# Side-chain requirements of a minibinder for an enterococcal LytR/AlgR regulator

The starting design is a helical minibinder of 94 residues that lays its first two helices against the target, a LytR/AlgR family response regulator transcription factor from Enterococcus. All structures and changes in binding described here are computed predictions, not experimental observations.

Target sequence: MNIALYDGNNSKLKQIKSCIRALDNYEYKLETFGDKSELLARIHKNRKEFDIYFLSIDSDTPDGLKVAEEIRKVNLAALIIFMSQNDSQMSNVFEFHAFDYLLRPVAMEQIEISLKRARKYIGGNQAYVEFSFKREKFVLLLDEIIYVTKSGRIAYIHTKDEIYKSYLTMSEIVTKLSDSRFIRVHGSYVINLNYVTRIVRDEVFLYTFEDSSVEPKEAAISISRRFKEDFQKSIEGYRIPYK

Starting binder sequence: MRGLWYRAFKIVQRVQYELGPDNEFIQDFYDLLSKLLKKVKKADSRKSRKKAAEDVQKELRKSMRRNSGRLDRSDPQDIERALKEIFDILLSSR

This is the structural model for those sequences.
Amino acid sequence: MNIALYDGNNSKLKQIKSCIRALDNYEYKLETFGDKSELLARIHKNRKEFDIYFLSIDSDTPDGLKVAEEIRKVNLAALIIFMSQNDSQMSNVFEFHAFDYLLRPVAMEQIEISLKRARKYIGGNQAYVEFSFKREKFVLLLDEIIYVTKSGRIAYIHTKDEIYKSYLTMSEIVTKLSDSRFIRVHGSYVINLNYVTRIVRDEVFLYTFEDSSVEPKEAAISISRRFKEDFQKSIEGYRIPYK
Amino acid sequence: MRGLWYRAFKIVQRVQYELGPDNEFIQDFYDLLSKLLKKVKKADSRKSRKKAAEDVQKELRKSMRRNSGRLDRSDPQDIERALKEIFDILLSSR
Repeated sequence: MNIALYDGNNSKLKQIKSCIRALDNYEYKLETFGDKSELLARIHKNRKEFDIYFLSIDSDTPDGLKVAEEIRKVNLAALIIFMSQNDSQMSNVFEFHAFDYLLRPVAMEQIEISLKRARKYIGGNQAYVEFSFKREKFVLLLDEIIYVTKSGRIAYIHTKDEIYKSYLTMSEIVTKLSDSRFIRVHGSYVINLNYVTRIVRDEVFLYTFEDSSVEPKEAAISISRRFKEDFQKSIEGYRIPYK
Repeated sequence: MRGLWYRAFKIVQRVQYELGPDNEFIQDFYDLLSKLLKKVKKADSRKSRKKAAEDVQKELRKSMRRNSGRLDRSDPQDIERALKEIFDILLSSR
């Protein structure tokens, strides 16, 4: 998890930094910012670099809510944890989709609780699935799976790096994945909606990750008549990622 | 130190966890919550604050019906209840 910490007060910044570092179990990458302009430059350079923001909104960090506003213009998924001397700003932070609000003095235990909840929340996005093939087990993150094809008795699970095999049926695979990002579009195809680039008539185009020596490719998959209605219903409420 | 606002955050956190970060309906929930807060700030009476909450609650039900496929892992009544609980907390702070 990538964490950004913003506090205009250097002493407060160092205190919170020390708390987060003490709780680090190889899972956190922490970067600290004392300057709004530096943080905003990073946000504009890579909109999704940080998963979690700790933002001071005390009087000695007067731009904290402005930073939150700028984050939300480009990133609705990141978790924002506010830190404040009092609860007078608490009604203002709902507008920015606050994940948590920590009253100062912020104890290490409060940061630990907030980070544990954040980890569980983000971990729901990083759910994994276990498959077997010829008595070997492998574990995949759901978001590593681009699409699944069935050819003969073997299901091919396509990821960014390699192709895994399974004897499961497509119905068993859909049940095992059990996540709204996966939809069956054909008797032989299950796709991850997070990799869809465009939909034209009865075809879905997926962004695939082949050898990095060439441009990324779009793969076309036909939506069969049997699955078309279910596909249409599934995409109505689902945001198709851009690129 | 911990006011009624902090209890409202616990309810928001329940909704965050139930929907998850990949469920784009969380964006609709936050937009409706923000709309409620703006209307409550502008309202000059308890009656108009209550009317604003009812209007936002109706919009939430509408949005949940449009997003029913995204809410199959969630209980829509729990999300409706959460918004009402947040409003009750905000109204009592006035």

Binder residues Phe9 and Val12 of helix 1, with Leu33 and Leu37 of helix 2, gather around target Phe94, while binder Trp5 covers target Met90 and Ser91. Further along, the interface becomes more polar: binder Gln13 forms a hydrogen bond with target Asp100, and binder Gln16 and Tyr30 bond to the backbone of target Ala98. The loop after helix 1 reaches target Tyr121 and Asn125.

Each step makes one or more replacements in the current lead, the best binder so far, and is judged against it.

## Helix 2 and an outlying loop

Step 1. With Arg70Thr present, the binder's hold on the target is predicted to stay about the same. Neither side chain makes steady contact from this loop, and although the pose shifts, the starting design remains the current lead.

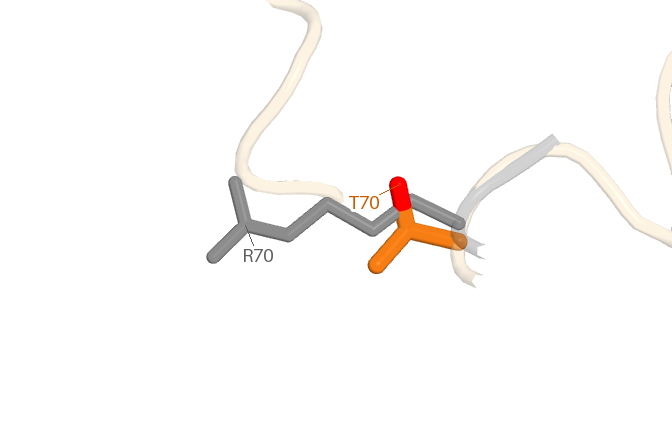
Arg70Thr, with the old binder laid onto the new pose, the old side chain gray and the new one orange; target residues, blue in close-ups, are too distant to appear. Each close-up shows one of several predicted models, with close polar atoms joined by dashes; the description keeps to bonds found in a majority of the models.

Step 2. In silico, the affinity of the Leu37Lys variant declines. Leucine rests against target Phe94, whereas the lysine variant cannot be placed reliably on the target. A charged amine is probably a poor substitute for hydrocarbon beside this aromatic ring.

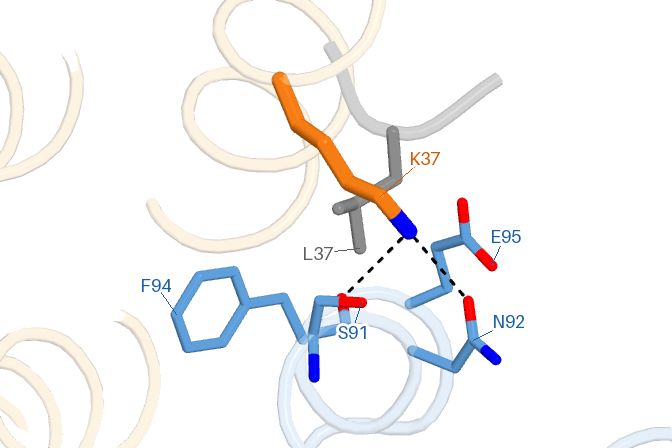
Leu37Lys beside target Ser91, Asn92, Phe94 and Glu95.

Step 3. Tyr30Phe + Arg70Asn makes predicted binding scarcely different. Phenylalanine still lies against target His97 but lacks the hydroxyl that bonds to the backbone of target Ala98. The pose shifts, binder Gln16 loses its own bond to that backbone, and position 70 remains without a steady partner. The ring at position 30 may therefore matter more than its hydroxyl. Neither replacement is kept.

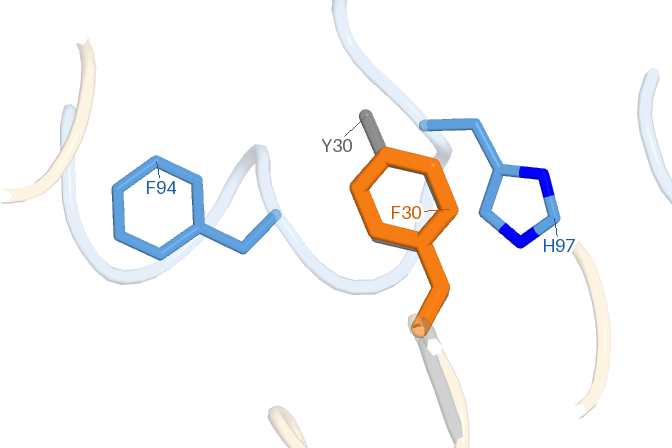
Tyr30Phe with target Phe94 and His97, the old binder overlaid on the new pose.

## Helix 1, its neighbours and the loops

Step 4. What Val12Asp does is reduce predicted binding. Valine touches target Phe94, and with aspartate no dependable binding arrangement emerges. The likely cause is the cost of removing water from a carboxylate in a nonpolar cluster.

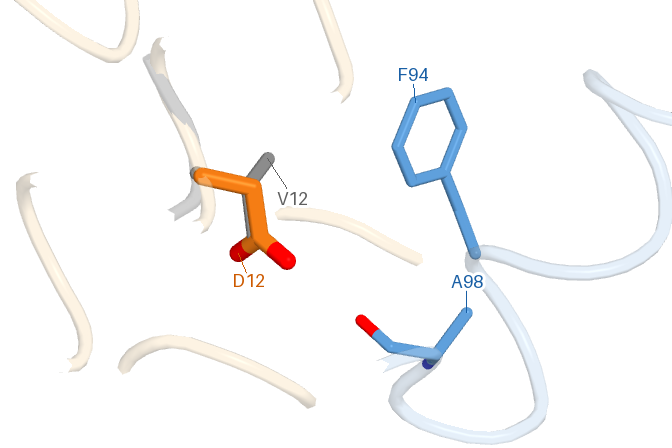
Val12Asp laid onto the earlier pose, with target Phe94 and Ala98.

Step 5. Carrying Pro21Gln, the modelled complex appears less stable than that of the current lead. Proline sits against target Tyr121 and Asn125, while the placement of the glutamine variant is uncertain. The proline ring may supply both a compact packing surface and a restraint on the loop.

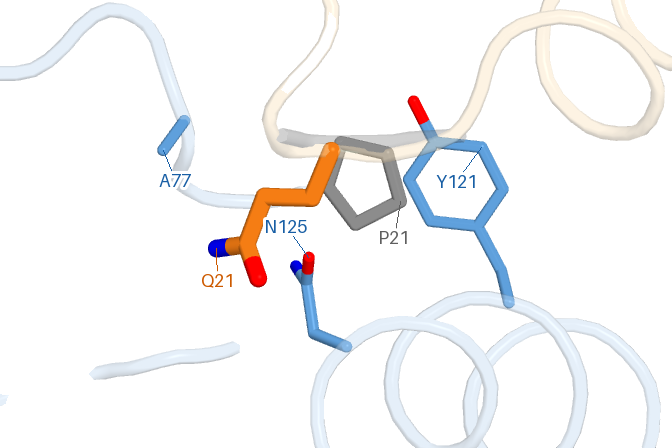
Pro21Gln laid onto the earlier pose, with target Ala77, Tyr121 and Asn125.

Step 6. When it comes to Tyr17Asp + Gln77Arg, predicted binding gets better, and the pair is carried forward. Tyrosine leans on target Lys120, whereas aspartate meets target Arg117 and forms a salt bridge with it. Position 77, in helix 4, has no lasting contact before or after. Charge pairing with this basic patch is the plausible explanation, but neither replacement is tested alone, so the credit cannot be assigned.

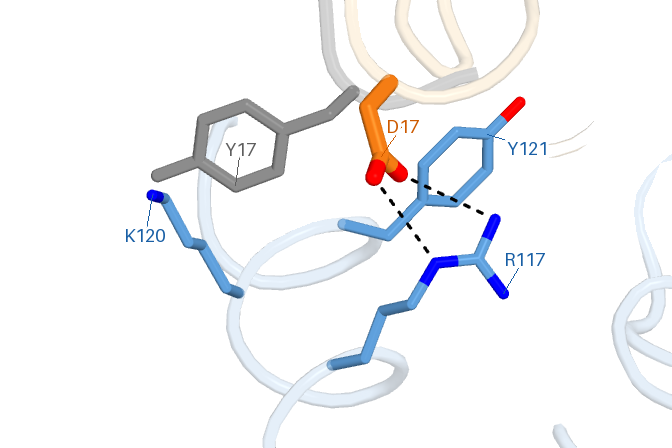
Tyr17Asp beside target Arg117, Lys120 and Tyr121.

Step 7. Provided Arg73Pro is present, the binder's hold is expected to loosen. This loop arginine has no steady partner on the target, yet the proline variant lacks a well-defined pose. Direct contacts do not explain the loss; proline may force an unsuitable backbone shape.

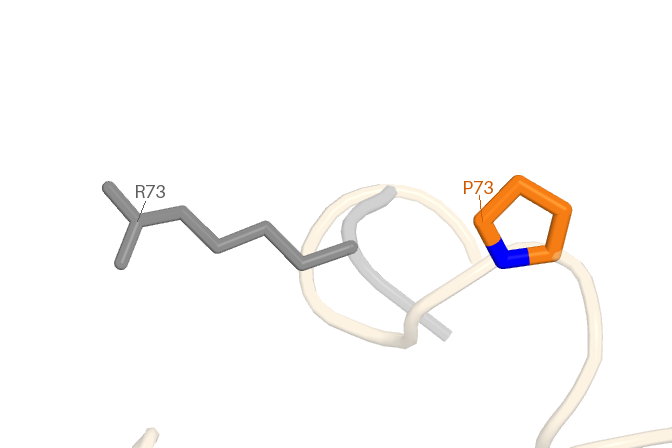
Arg73Pro laid onto the earlier pose, with no target residue near enough to draw.

Step 8. The computed affinity of the Phe9Asp variant falls far below that of the current lead. Phenylalanine lies among target Phe94, Ala98, Phe99, Asp100 and Tyr101, and the variant finds no convincing position. Aspartate presumably both strips away a broad nonpolar surface and brings a like charge near target Asp100.

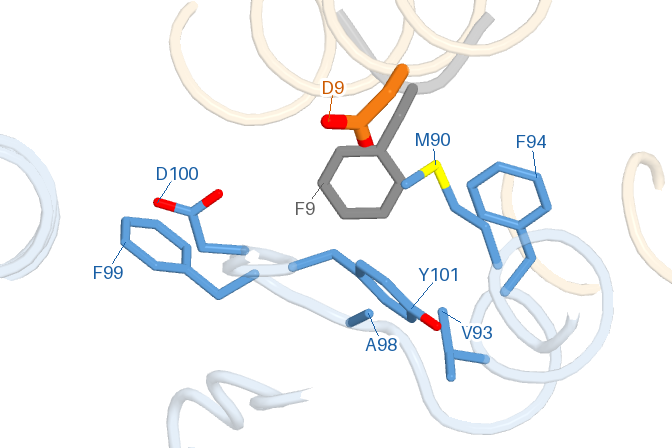
Phe9Asp laid onto the earlier pose, among target residues including Phe94, Ala98, Asp100 and Tyr101.

Step 9. Glu18Gln makes essentially no difference to modelled binding and is not retained. Although it lies in helix 1, neither residue engages the target consistently, which suggests that this charge matters little.

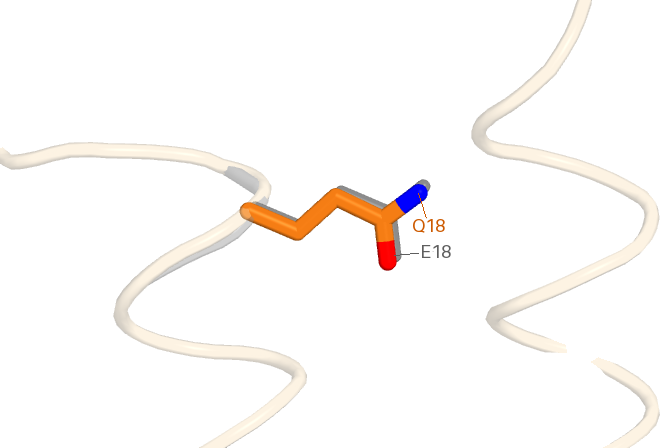
Glu18Gln, with the old binder overlaid on the new pose and no target residue within drawing range.

Step 10. The effect of Val12Ile is to reduce predicted binding. Isoleucine keeps valine's contact with target Phe94, but binder Phe9 parts from target Phe99. The extra carbon may crowd the cluster. Taken with the aspartate result, this suggests that position 12 needs to be both nonpolar and compact.

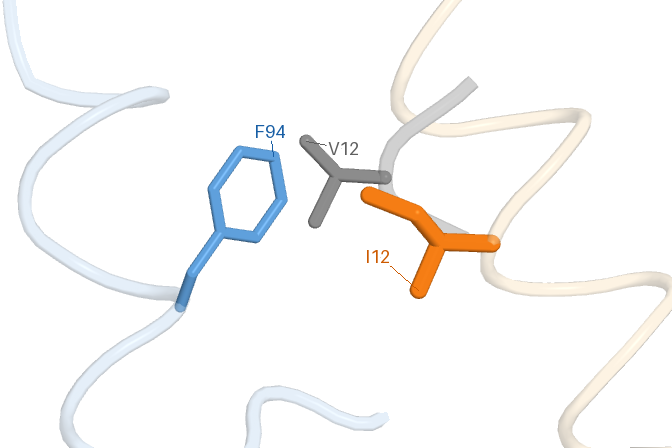
Val12Ile against target Phe94.

Step 11. With Arg2Thr + Pro21Ala, the computed complex appears less stable. Position 2 trades its packing against target Leu103 for a glancing contact with target Asp87, and position 21 lets go of target Tyr121. Binder Phe9 also moves from target Phe94 and Phe99 to target Val93. The result fits a preference for proline at 21, although either replacement could be responsible.

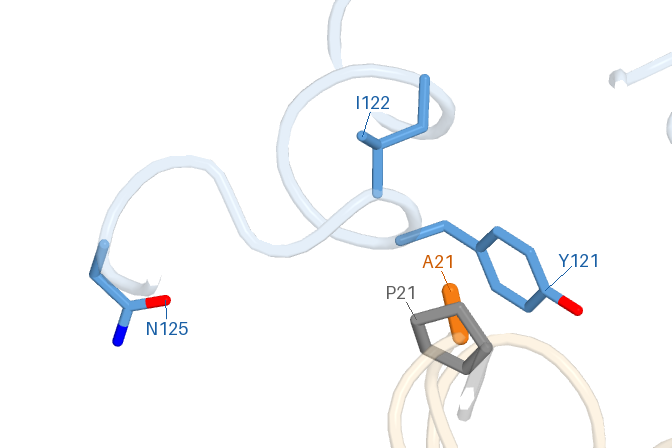
Pro21Ala beside target Tyr121, Ile122 and Asn125.

Step 12. As for Phe9Tyr + Tyr30Leu, predicted binding gets much worse. In the current lead, binder Phe9 occupies the patch around target Phe94 and Tyr101, while binder Tyr30 meets target His97 and the backbone of target Ala98. The variant cannot be positioned with confidence. A buried hydroxyl at 9, a missing ring at 30, or both could account for the loss.

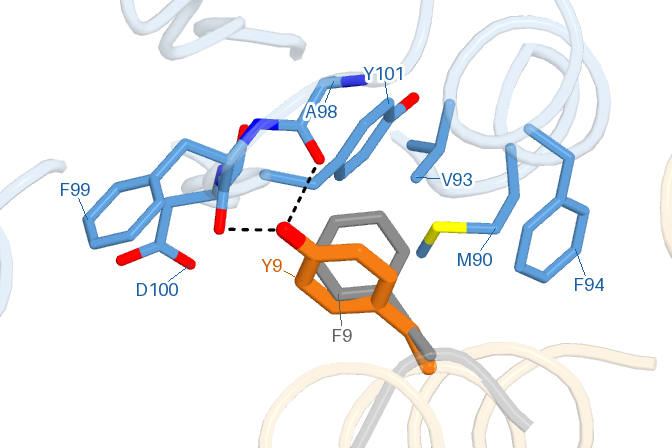
Phe9Tyr among target residues including Met90, Phe94, Ala98 and Tyr101.

## The edge of the hydrophobic cluster and the polar rim

Step 13. With Leu37Val in place, the binder's hold is predicted to tighten, and this variant becomes the current lead. Valine preserves the contact with target Phe94, and binder Lys41 now reaches target Ser91. The gain comes even though binder Phe9 leaves target Phe99 and binder Tyr30 loses its bond to target Ala98. A shorter side chain that, unlike lysine, stays nonpolar may let helix 2 settle more favorably.

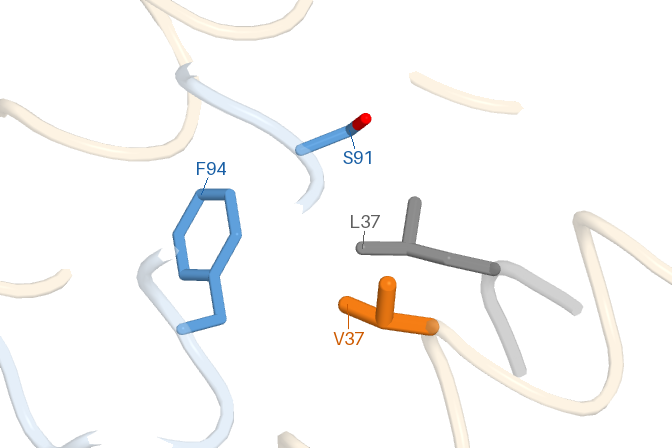
Leu37Val beside target Ser91 and Phe94.

Step 14. In silico, Arg73Pro, now made in the new lead, sharply lowers affinity. Arginine only grazes target Asn125, and proline has no regular contact. Binder Asp17 stops packing against target Arg117, while binder Gln16 and Val37 gain contacts with target Tyr121 and Ser91, respectively. A loss in both backgrounds points to an indirect effect, perhaps through loop conformation.

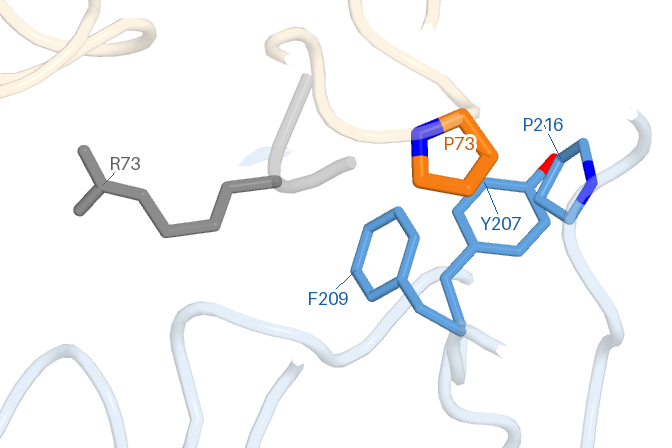
Arg73Pro with target Tyr207, Phe209 and Pro216, the old binder overlaid on the new pose.

Step 15. Gln16Glu + Glu24Phe makes predicted binding weaker. Position 16 stays against target Phe99, adds target Tyr121 and turns its hydrogen bond with target Arg117 into a salt bridge. It loses the bond to the backbone of target Ala98, consistent with a carboxylate having no hydrogen to donate. Position 24 gives up target Arg239, binder Ser34 leaves target Glu95, and binder Phe9 gains target Met90. The two effects cannot be separated, but a new salt bridge does not guarantee a better design.

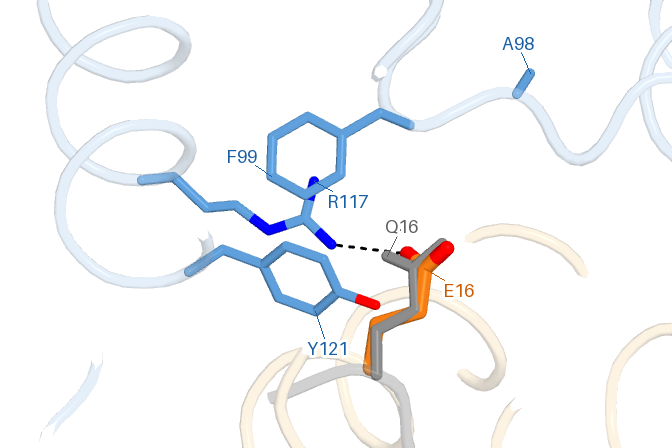
Gln16Glu with target Ala98, Phe99, Arg117 and Tyr121, the old binder overlaid on the new pose.

Step 16. What Asp22Gln does is leave computed binding roughly as it was, so it is not adopted. Aspartate just brushes target Asn125, whereas glutamine, in a shifted pose, rests on target Ala77 and bonds to the backbones of target Ala77 and Tyr121. Binder Pro21 gains target Leu79 and Phe99, and binder Gln27 gains target His97. However, binder Asp28 loses a salt bridge to target Arg239, and binder Asp17 and Lys41 lose packing. The changes seem to cancel.

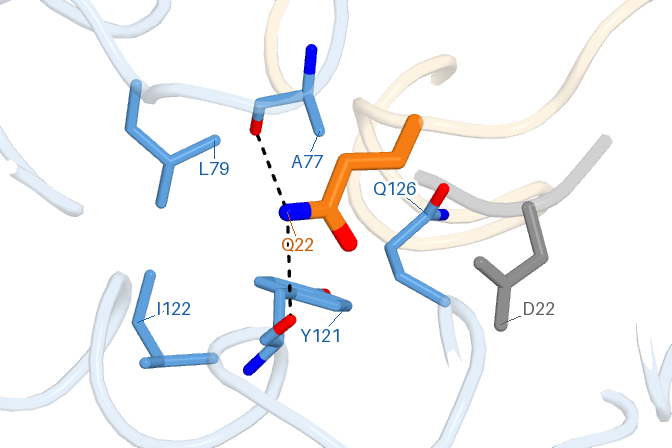
Asp22Gln with target residues including Ala77, Leu79 and Tyr121, the old binder overlaid on the new pose.

Step 17. Carrying Ser34Lys, the predicted complex appears less stable. Lysine touches target Glu95, as serine does, but forms no salt bridge despite the opposite charges. Binder Lys41 loses target Ser91 and Asn92, and binder Phe9 slips from target Phe94 to target Val93. The longer side chain may disturb how both helices sit.

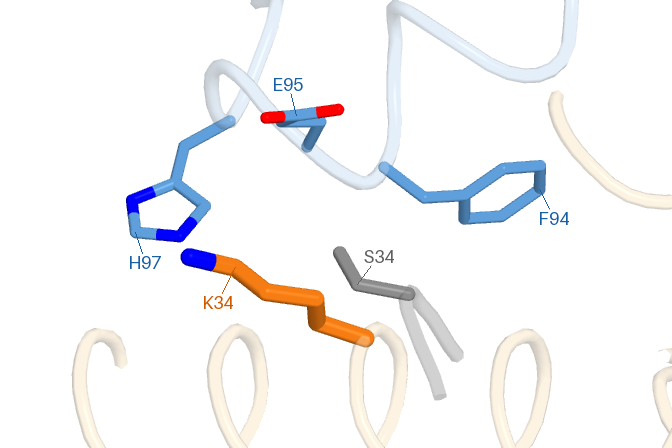
Ser34Lys beside target Phe94, Glu95 and His97.

Step 18. In the case of Arg70Gly, predicted binding improves, and the replacement is kept. Arginine only skims target Gly237, glycine has no steady partner, and binder Lys41 loses a hydrogen bond to target Ser91, so the contacts do not explain the gain. Glycine may permit a loop shape less accessible to threonine or asparagine, though those were tried in an earlier background.

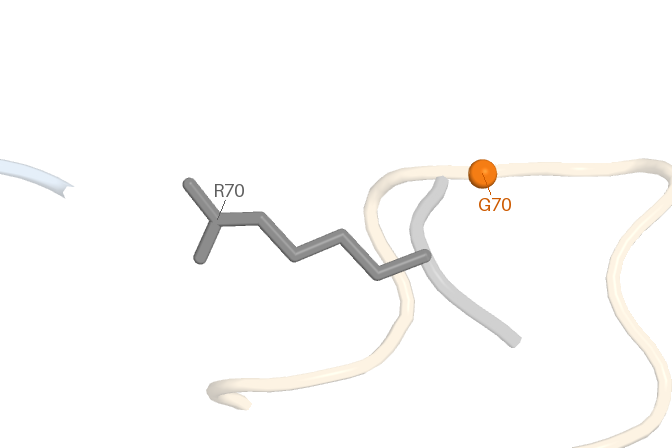
Arg70Gly, with the old binder overlaid on the new pose and no target residue close enough to show.

## The interface as a whole

The best design carries Tyr17Asp + Leu37Val + Arg70Gly + Gln77Arg. It is predicted to bind far better than the starting design, and its interface is modelled with confidence.

Final binder sequence: MRGLWYRAFKIVQRVQDELGPDNEFIQDFYDLLSKLVKKVKKADSRKSRKKAAEDVQKELRKSMRRNSGGLDRSDPRDIERALKEIFDILLSSR

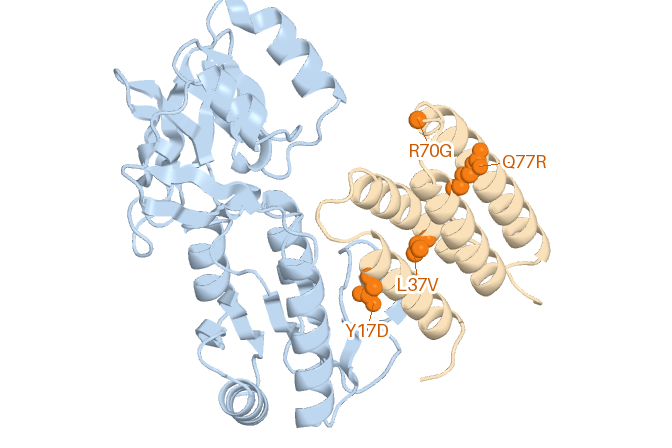
The final complex, with the target pale blue, the binder pale orange and the side chains that differ from the start as orange spheres.

The predictions favor a closely fitted nonpolar cluster around target Phe94, formed by binder Trp5, Ala8, Phe9, Val12, Leu33 and Val37. Among the side chains tried, phenylalanine does best at position 9 and valine at 12 and 37. Beside this cluster, the favored binder has Gln13 bonded to target Asp100, Gln16 bonded to the backbone of target Ala98, and Asp17, introduced together with Arg77, paired with target Arg117. It also retains Pro21 against target Tyr121, an aromatic ring at 30 against target His97 and a small residue at 34 against target Glu95, with glycine in the loop at 70.

The same predictions argue against charge at binder positions 9, 12 and 37, extra bulk at 12, lysine at 34, removal of the proline at 21 and introduction of a proline at 73.